Interviewer: What surface of the target does this antibody cover?

Designer: A mostly helical face of an acyl carrier protein from Alphaproteobacteria, with exposed arginines, an adjoining loop, and a neighboring helix bearing both positive and negative charges. All the structures and binding effects we discuss are predicted by computer, not measured.

Interviewer: The target sequence is MSADNVFQRLSQVISRELGCDISDIHRDTSADDIDGWDSLAHARLILKIEEVFDLRLPGDKLFELDNVGDLVVLVSDAQG

The starting heavy and light variable domains are VH: QVQLQQWGAGLLKPSETLSLTCGVYGESDFDLLYSWVRQPPGKRLEWIGEIFGSDATEYHPSLKSRVTISLDMSKNQFSLNLTSVTAADTAVYFCAREPNDYHFAFAPWGQGTLVTVSS VL: DIQMTQSPSFVSASVGDRVTITCRASQGINSLLAWYQQKPGKAPKLVIYAASKLQSGVPSRFSGSGSGTEFTLTISSLQPEDFATYYCQHYFGHISFGQGTKLEIK

Folding the sequences together gives this model.
């Protein structure tokens, strides 16, 4: 899956899980930019992403993500 | 304009696998998000699941153990497999597209396929 | 899961009437709601998305409103082709549909 397609799917998952407008989600969007994206919601979102993409993400890197773009890279690398 | 047409066997015995295919026609650009929805006779619509690209799927939790949705990008077709069917799986099955920029609603829909599971 | 409840279950109305159908979510879904029209033996057709946005090709007599937990679909002047069953659908988390409202000719 291309990085652009990964971004589009991630944006949809984030929008559905957090109830935010998908048009507010960009590669430079951080958790602070989205209401309700706290640490509990982040953990829940990661579990949903792992389910949707049928993969596991490296747990140590999940706390180092600055924005959605970093998440796109992490998911894309995990598909490889 | 995008159109969806669907096909597959409509009469099954218990324990068989339901298999339906949906063809996507009139696409000028690649749409990646496709869903299956079913409607038991006289009842509400039930979302089955969706696929984004070739591998990113999500299924309704009640069906997750029995359902597989696949996309063949070379044929512009996506499919539904539902294993171990029972009479409760009797329904009209629809394929549907979720346009990326019209956000979480289904347009267009396929024509529907009645699937009957004999008792 | 979020339960969607429509009211009324049936509407009996005449051509020219104003009809309002309500959909209630068991928890907040912001504006992540769509309305569909379905005629017997046919696939559903999208009428309203994002609670209030009219789908292309749908007559302007249809309108949607609401956010959070309460939503309405309004037909301002009922036409013969509007007699159908109407479903709401949310897409907050999982996708699910209301039980439907059947709009019948009086």
């Amino acid at each position: 899956m291309s990085a652009d397609n990964v971004f589009q799917r991630l944006s949809q998952v984030i929008s559905r899980e957090l109830g935010c407008d998908i048009s507010d989600i960009h590669r430079d969007t951080s958790a602070d930019d989205i209401d309700g994206w706290d640490s509990l919601a982040h953990a829940r979102l990661i579990l949903k992403i792992e389910e949707v993409f049928d993969l596991r993400l490296p747990g140590d890197k999940l706390f180092e993500l600055d924005n959605v773009g970093d998440l796109v890279v992490l998911v894309s690398d995990a598909q490889g | 304009q995008v159109q969806l047409q669907q096909w597959g066997a409509g009469l099954l015995k218990p324990s068989e696998t339901l298999s339906l295919t949906c063809g996507v026609y009139g696409e000028s650009d690649f749409d990646l998000l496709y869903s299956w929805v079913r409607q038991p006779p006289g009842k509400r619509l039930e979302w089955i699941g969706e696929i984004f690209g070739s591998d990113a799927t999500e299924y309704h939790p009640s069906l997750k153990s029995r359902v597989t949705i696949s996309l063949d990008m070379s044929k512009n077709q996506f499919s539904l497999n539902l294993t171990s069917v029972t009479a409760a799986d009797t329904a009209v099955y629809f394929c549907a597209r979720e346009p990326n920029d019209y956000h979480f609603a289904f347009a267009p829909w396929g024509q529907g396929t009645l699937v009957t599971v004999s008792s | 899961d979020i339960q969607m409840t429509q009211s009324p279950s049936f509407v009996s109305a005449s051509v020219g009437d104003r009809v309002t159908i309500t959909c209630r979510a068991s928890q907040g879904i912001n504006s992540l709601l769509a309305w569909y029209q379905q005629k017997p033996g046919k696939a559903p057709k999208l009428v309203i998305y994002a609670a209030s946005k009219l789908q292309s090709g749908v007559p302007s007599r249809f309108s949607g409103s609401g956010s959070g937990t309460e939503f309405t679909l309004t037909i301002s002047s009922l036409q013969p082709e509007d007699f159908a069953t109407y479903y709401c659908q949310h897409y907050f988390g999982h996708i699910s549909f209301g039980q439907g409202t059947k709009l019948e000719i009086k």

Numbering runs sequentially along each chain. How do they meet?

Designer: Heavy CDR-H2 lies across the target's Met1, Asn5, Gln8 and Arg9 and reaches Lys48 and Val52. Target Arg16 forms salt bridges with heavy Glu50, Glu58 and Glu98, while the light chain covers the loop around target Gly19.

Interviewer: The opening round is heavy Glu58Asp. The glutamate pairs with target Arg16 and Lys48. What happens?

Designer: The swap is computed to be favorable and becomes the incumbent. Aspartate keeps the Lys48 bridge and rests against target Val52, though it loses Arg16 here and sits near the like charge of target Glu51. The shorter acid may simply fit better.

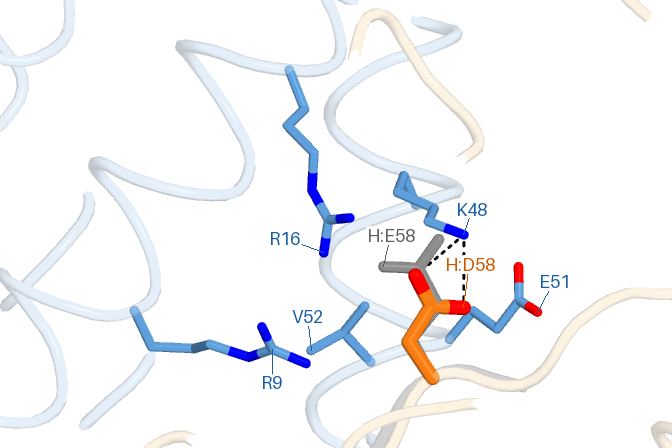
Heavy Glu58Asp with target Arg9, Arg16, Lys48, Glu51 and Val52, showing the old side chain in gray, the new in orange and target residues in blue. Dashes in these pictures mark polar contacts in a single prediction; only those that persist from model to model count as bonds in the text.

Interviewer: What about heavy Asp31Asn, in CDR-H1? The aspartate has no lasting contact with the target.

Designer: The model finds it neutral, so the incumbent stays. Asparagine makes no firm contact either, which may be why removing the charge matters little.

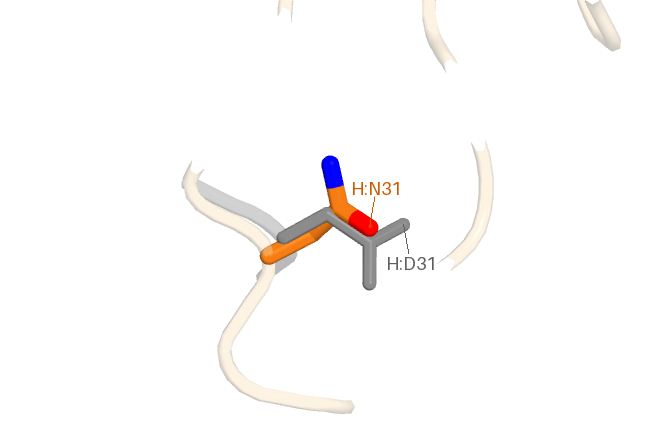
Heavy Asp31Asn, with no target residue near enough to draw.

Interviewer: Light Leu32 in CDR-L1 lies against target Gly19. How does Leu32Met fare?

Designer: That design is more likely to bind, by the model, and takes over. Methionine touches the same glycine, so the contacts don't explain the gain. Its flexible, unbranched chain might settle more easily against the loop.

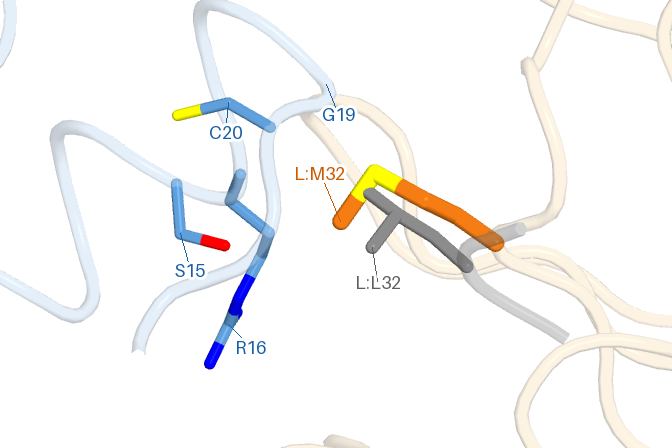
Light Leu32Met beside target Ser15, Arg16, Gly19 and Cys20.

Interviewer: Now heavy Asp31Asn/Gly53Asn. Neither old residue holds on to the target.

Designer: The pair is computed to be favorable, and both carry forward. Heavy Asn53 reaches target Met1, while Asn31 still has no partner. Nearby, heavy Ala56 meets target Arg9, and light His94 hydrogen-bonds to target Lys48. Since Asp31Asn alone was neutral, Asn53 is the likelier contributor, although the two could cooperate.

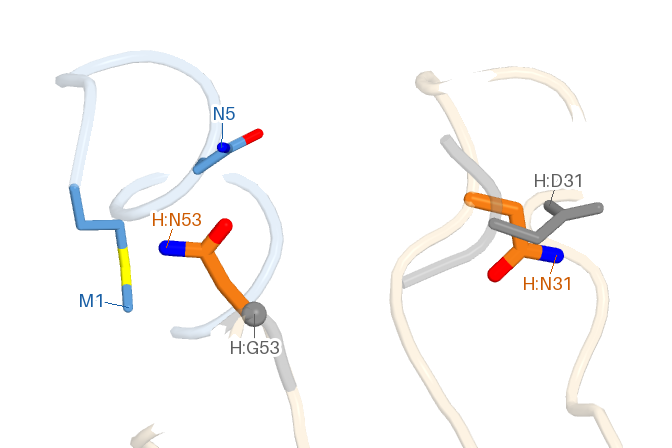
Heavy Asp31Asn/Gly53Asn with target Met1 and Asn5.

Interviewer: Heavy Leu33 in CDR-H1 just grazes target Arg9 and Gln12. What does Leu33Glu do?

Designer: It is computed to be strongly unfavorable and is dropped. Glutamate does form salt bridges to Arg9 and Arg16 and a hydrogen bond to Gln12. But heavy Phe52 loses Gln12, and heavy Ala56 loses Arg9. Heavy Glu50 already serves those arginines, so another acid may crowd the site and cost more to strip of water than it returns.

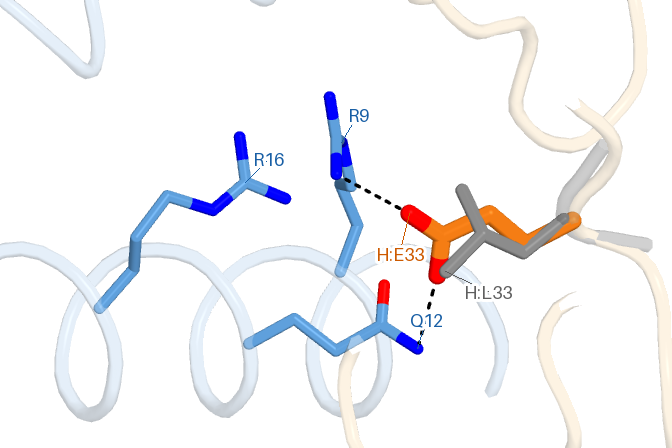
Heavy Leu33Glu with target Arg9, Gln12 and Arg16.

Interviewer: And light Phe92Arg, in CDR-L3? The ring sits against target Leu18 and Gly19.

Designer: Binding is about equally likely, by the model, and phenylalanine stays. Arginine hydrogen-bonds to the Leu18 backbone and still covers Gly19, apparently an even trade.

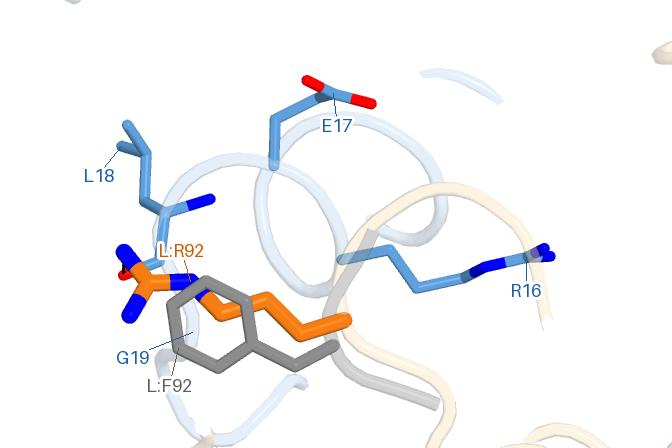
Light Phe92Arg beside target Arg16, Glu17, Leu18 and Gly19.

Interviewer: Heavy Ala56 touches target Arg9 and hydrogen-bonds to it through its own backbone. What comes of Ala56Ser?

Designer: We get a new incumbent, more likely to bind by the model. Serine hydrogen-bonds to Arg9 and to the backbone of target Val52, although the bond from light His94 to target Lys48 lapses. A hydroxyl probably suits this spot by linking both helices with little added bulk.

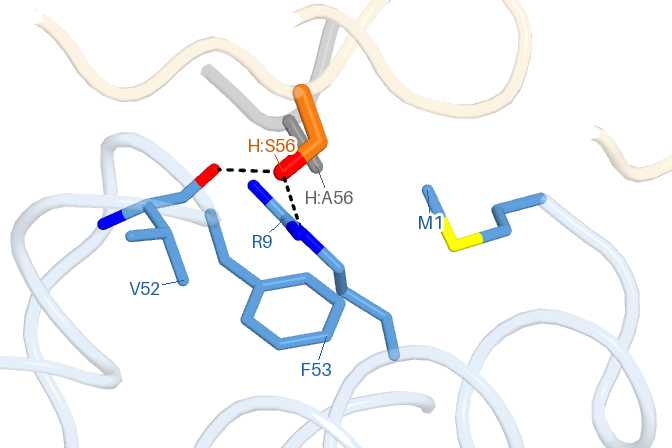
Heavy Ala56Ser with target Met1, Arg9, Val52 and Phe53.

Interviewer: In that incumbent, heavy Asn53 hydrogen-bonds to target Asn5. How about Asn53Val?

Designer: This one is computed to be unfavorable, so asparagine remains. Valine only brushes target Met1 and Asn5, and its side chain cannot hydrogen-bond. Asparagine's edge over both valine and glycine suggests that a polar group belongs here.

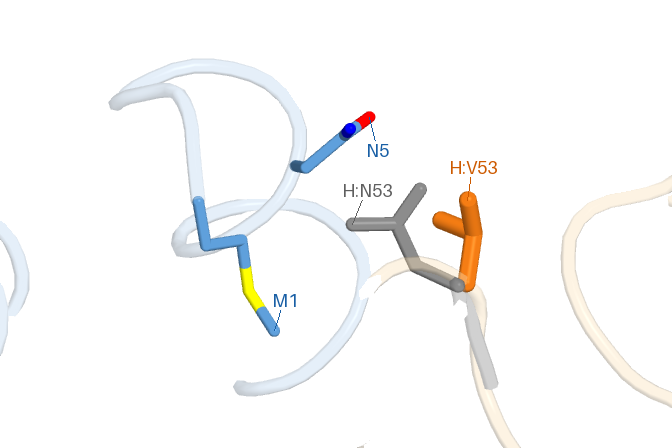
Heavy Asn53Val near target Met1 and Asn5.

Interviewer: Take light Phe92Trp/Ile95Ala. Phe92 now contacts target Glu17, Leu18 and Gly19, and Ile95 skims target Arg16.

Designer: Together they are computed to make no real difference, and neither is kept. Tryptophan covers Leu18 and Gly19, alanine falls out of contact, and light Met32 picks up Arg16. Both positions may be tolerant, or the effects may cancel.

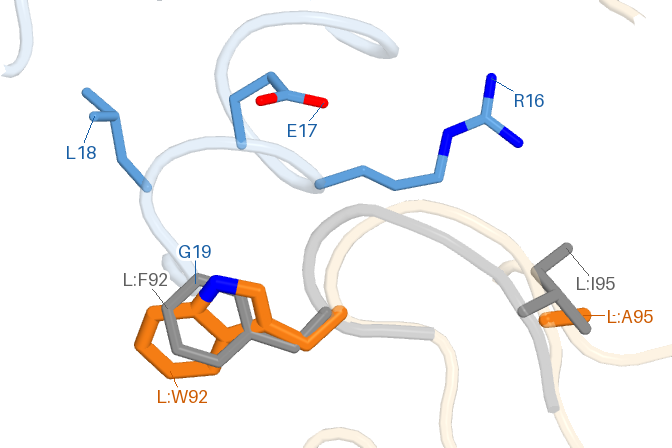
Light Phe92Trp/Ile95Ala with target Arg16, Glu17, Leu18 and Gly19.

Interviewer: Heavy Asp58 at this stage bridges target Arg16 and Lys48, touches Val52 and lies near Glu51. What of Asp58Phe?

Designer: By the model, that design is far less likely to bind, and it is discarded. The ring leans on Lys48, Glu51 and Val52, but the salt bridges vanish. Escaping repulsion from Glu51 apparently cannot repay that loss. Of the residues tried here, the short acid does best.

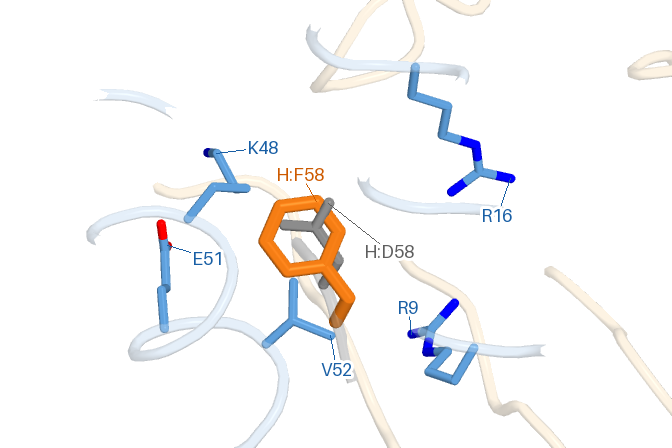
Heavy Asp58Phe among target Arg9, Arg16, Lys48, Glu51 and Val52.

Interviewer: Heavy Phe52 spreads across target Met1, Asn5, Gln8, Arg9 and Gln12. Where does Phe52Trp lead?

Designer: To a result computed to be very unfavorable, so the incumbent holds. Tryptophan keeps the other partners but loses Gln12. That seems too little to explain the drop, and the larger ring may fit poorly against the helix.

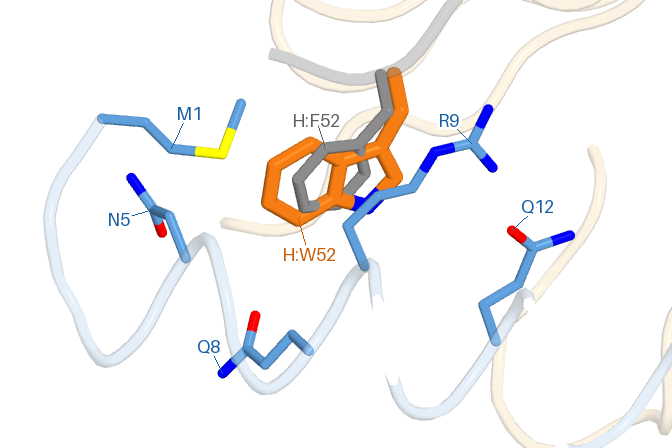
Heavy Phe52Trp against target Met1, Asn5, Gln8, Arg9 and Gln12.

Interviewer: In CDR-H3 there is heavy Glu98Gln/Pro99Ala. Glu98 has a salt bridge to target Arg16, and Pro99 makes no consistent contact.

Designer: The combination is computed to be favorable and replaces the incumbent. Gln98 gives up the bridge and lightly touches target Gln12, while Ala99 stays clear. Arg16 gains contact with light Met32 and a hydrogen bond from the backbone of light Gly93, and heavy Leu33 settles against Gln12. Less crowded charge or a freer loop could explain it, but neither swap is tested alone.

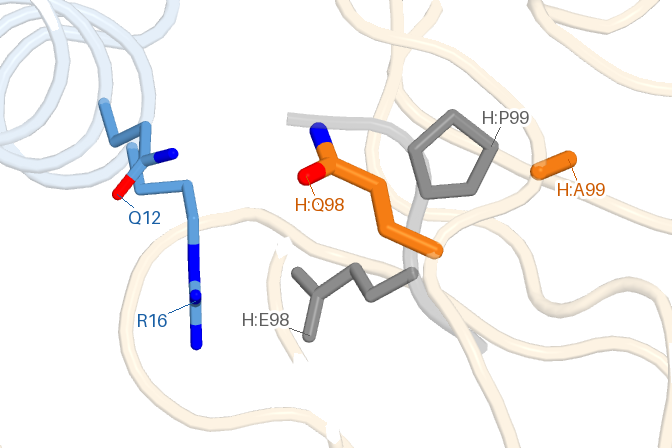
Heavy Glu98Gln/Pro99Ala with target Gln12 and Arg16.

Interviewer: Light Phe92 rests on target Leu18 and Gly19. How does Phe92Ile compare?

Designer: It is computed to be neutral and is not adopted. Isoleucine only glances off target Arg16 and Gly19, while heavy Phe104 gains target Ile22. With arginine also tolerated, an aromatic ring seems optional here.

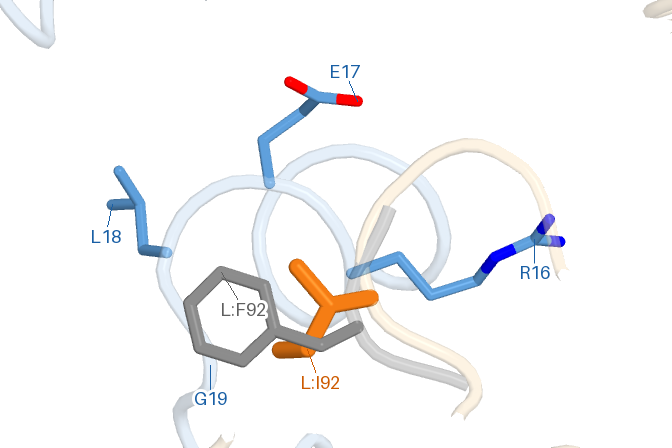
Light Phe92Ile beside target Arg16, Glu17, Leu18 and Gly19.

Interviewer: And light Ile95Leu, where the isoleucine lies against target Arg16?

Designer: The modelled chance of binding hardly moves, so isoleucine stays. Leucine's contact with Arg16 is fainter, suggesting that the exact fit matters little.

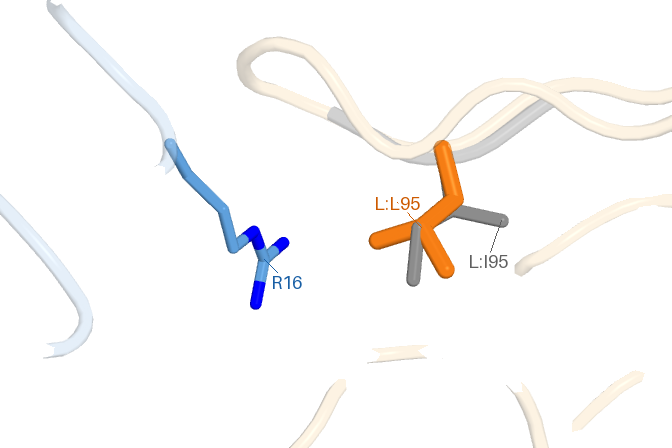
Light Ile95Leu next to target Arg16.

Interviewer: Consider heavy Ser56Tyr with light Ile95Val. Ser56 hydrogen-bonds to target Arg9 and the Val52 backbone, and Ile95 touches target Arg16.

Designer: This design is much less likely to bind, by the model, and both swaps are rejected. Tyrosine contacts target Met1, Arg9 and Phe53 and hydrogen-bonds to Gln79, but serine's bonds are gone and heavy Phe52 loses Met1. Valine just brushes Arg16. Given the earlier tolerance at light position 95, tyrosine's bulk is the likelier cause, though the pairing leaves that unproven.

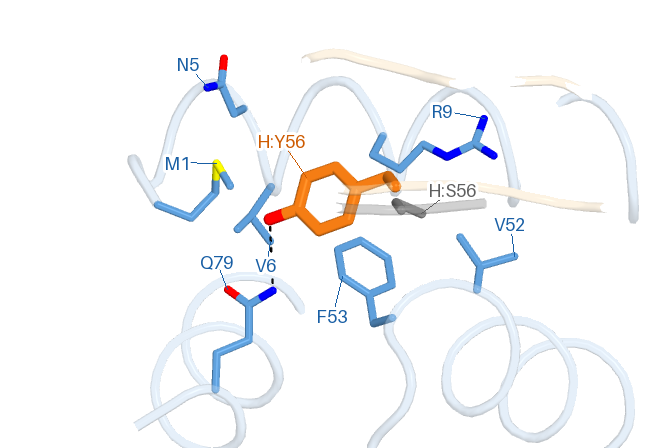
Heavy Ser56Tyr with target Met1, Asn5, Val6, Arg9, Val52, Phe53 and Gln79.

Interviewer: Which design comes out best overall?

Designer: The one carrying heavy Asp31Asn/Gly53Asn/Ala56Ser/Glu58Asp/Glu98Gln/Pro99Ala and light Leu32Met. By the model it is far more likely to bind than the start, and its interface is predicted with confidence.

Its sequences are VH: QVQLQQWGAGLLKPSETLSLTCGVYGESDFNLLYSWVRQPPGKRLEWIGEIFNSDSTDYHPSLKSRVTISLDMSKNQFSLNLTSVTAADTAVYFCARQANDYHFAFAPWGQGTLVTVSS VL: DIQMTQSPSFVSASVGDRVTITCRASQGINSMLAWYQQKPGKAPKLVIYAASKLQSGVPSRFSGSGSGTEFTLTISSLQPEDFATYYCQHYFGHISFGQGTKLEIK

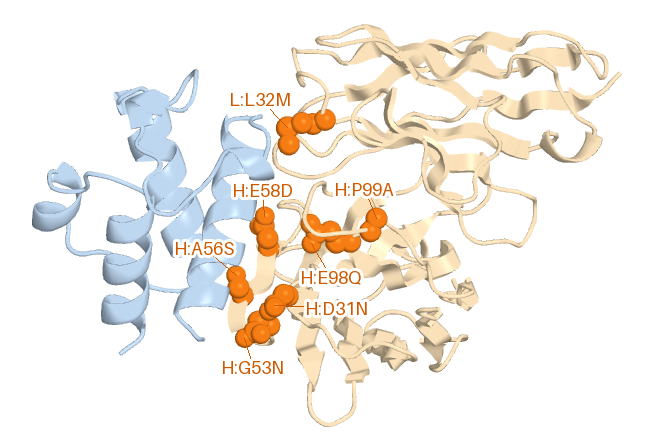
The final complex, with the target in pale blue, the binder in pale orange and side chains that differ from the start as orange spheres.

Interviewer: So what does this target want from a binder?

Designer: The predictions put most weight on heavy CDR-H2. They favor phenylalanine at 52 against the target's first helix, asparagine at 53 for target Asn5, serine at 56 between target Arg9 and Val52, and aspartate at 58 for target Lys48. Heavy Glu50 pairs with target Arg9 and Arg16, heavy Lys64 pairs with target Glu51, and heavy Phe104 covers target Gln12, Ser15 and Arg16, though these binder positions are never varied.

They also favor methionine at light 32 and the glutamine and alanine pair at heavy 98 and 99, while light 92 and 95 look permissive. They argue against an acid in place of heavy Leu33, valine at heavy 53, and bulkier aromatics at heavy 52, 58 and probably 56. On this surface, well-placed short polar side chains are predicted to do more than extra bulk or extra salt bridges.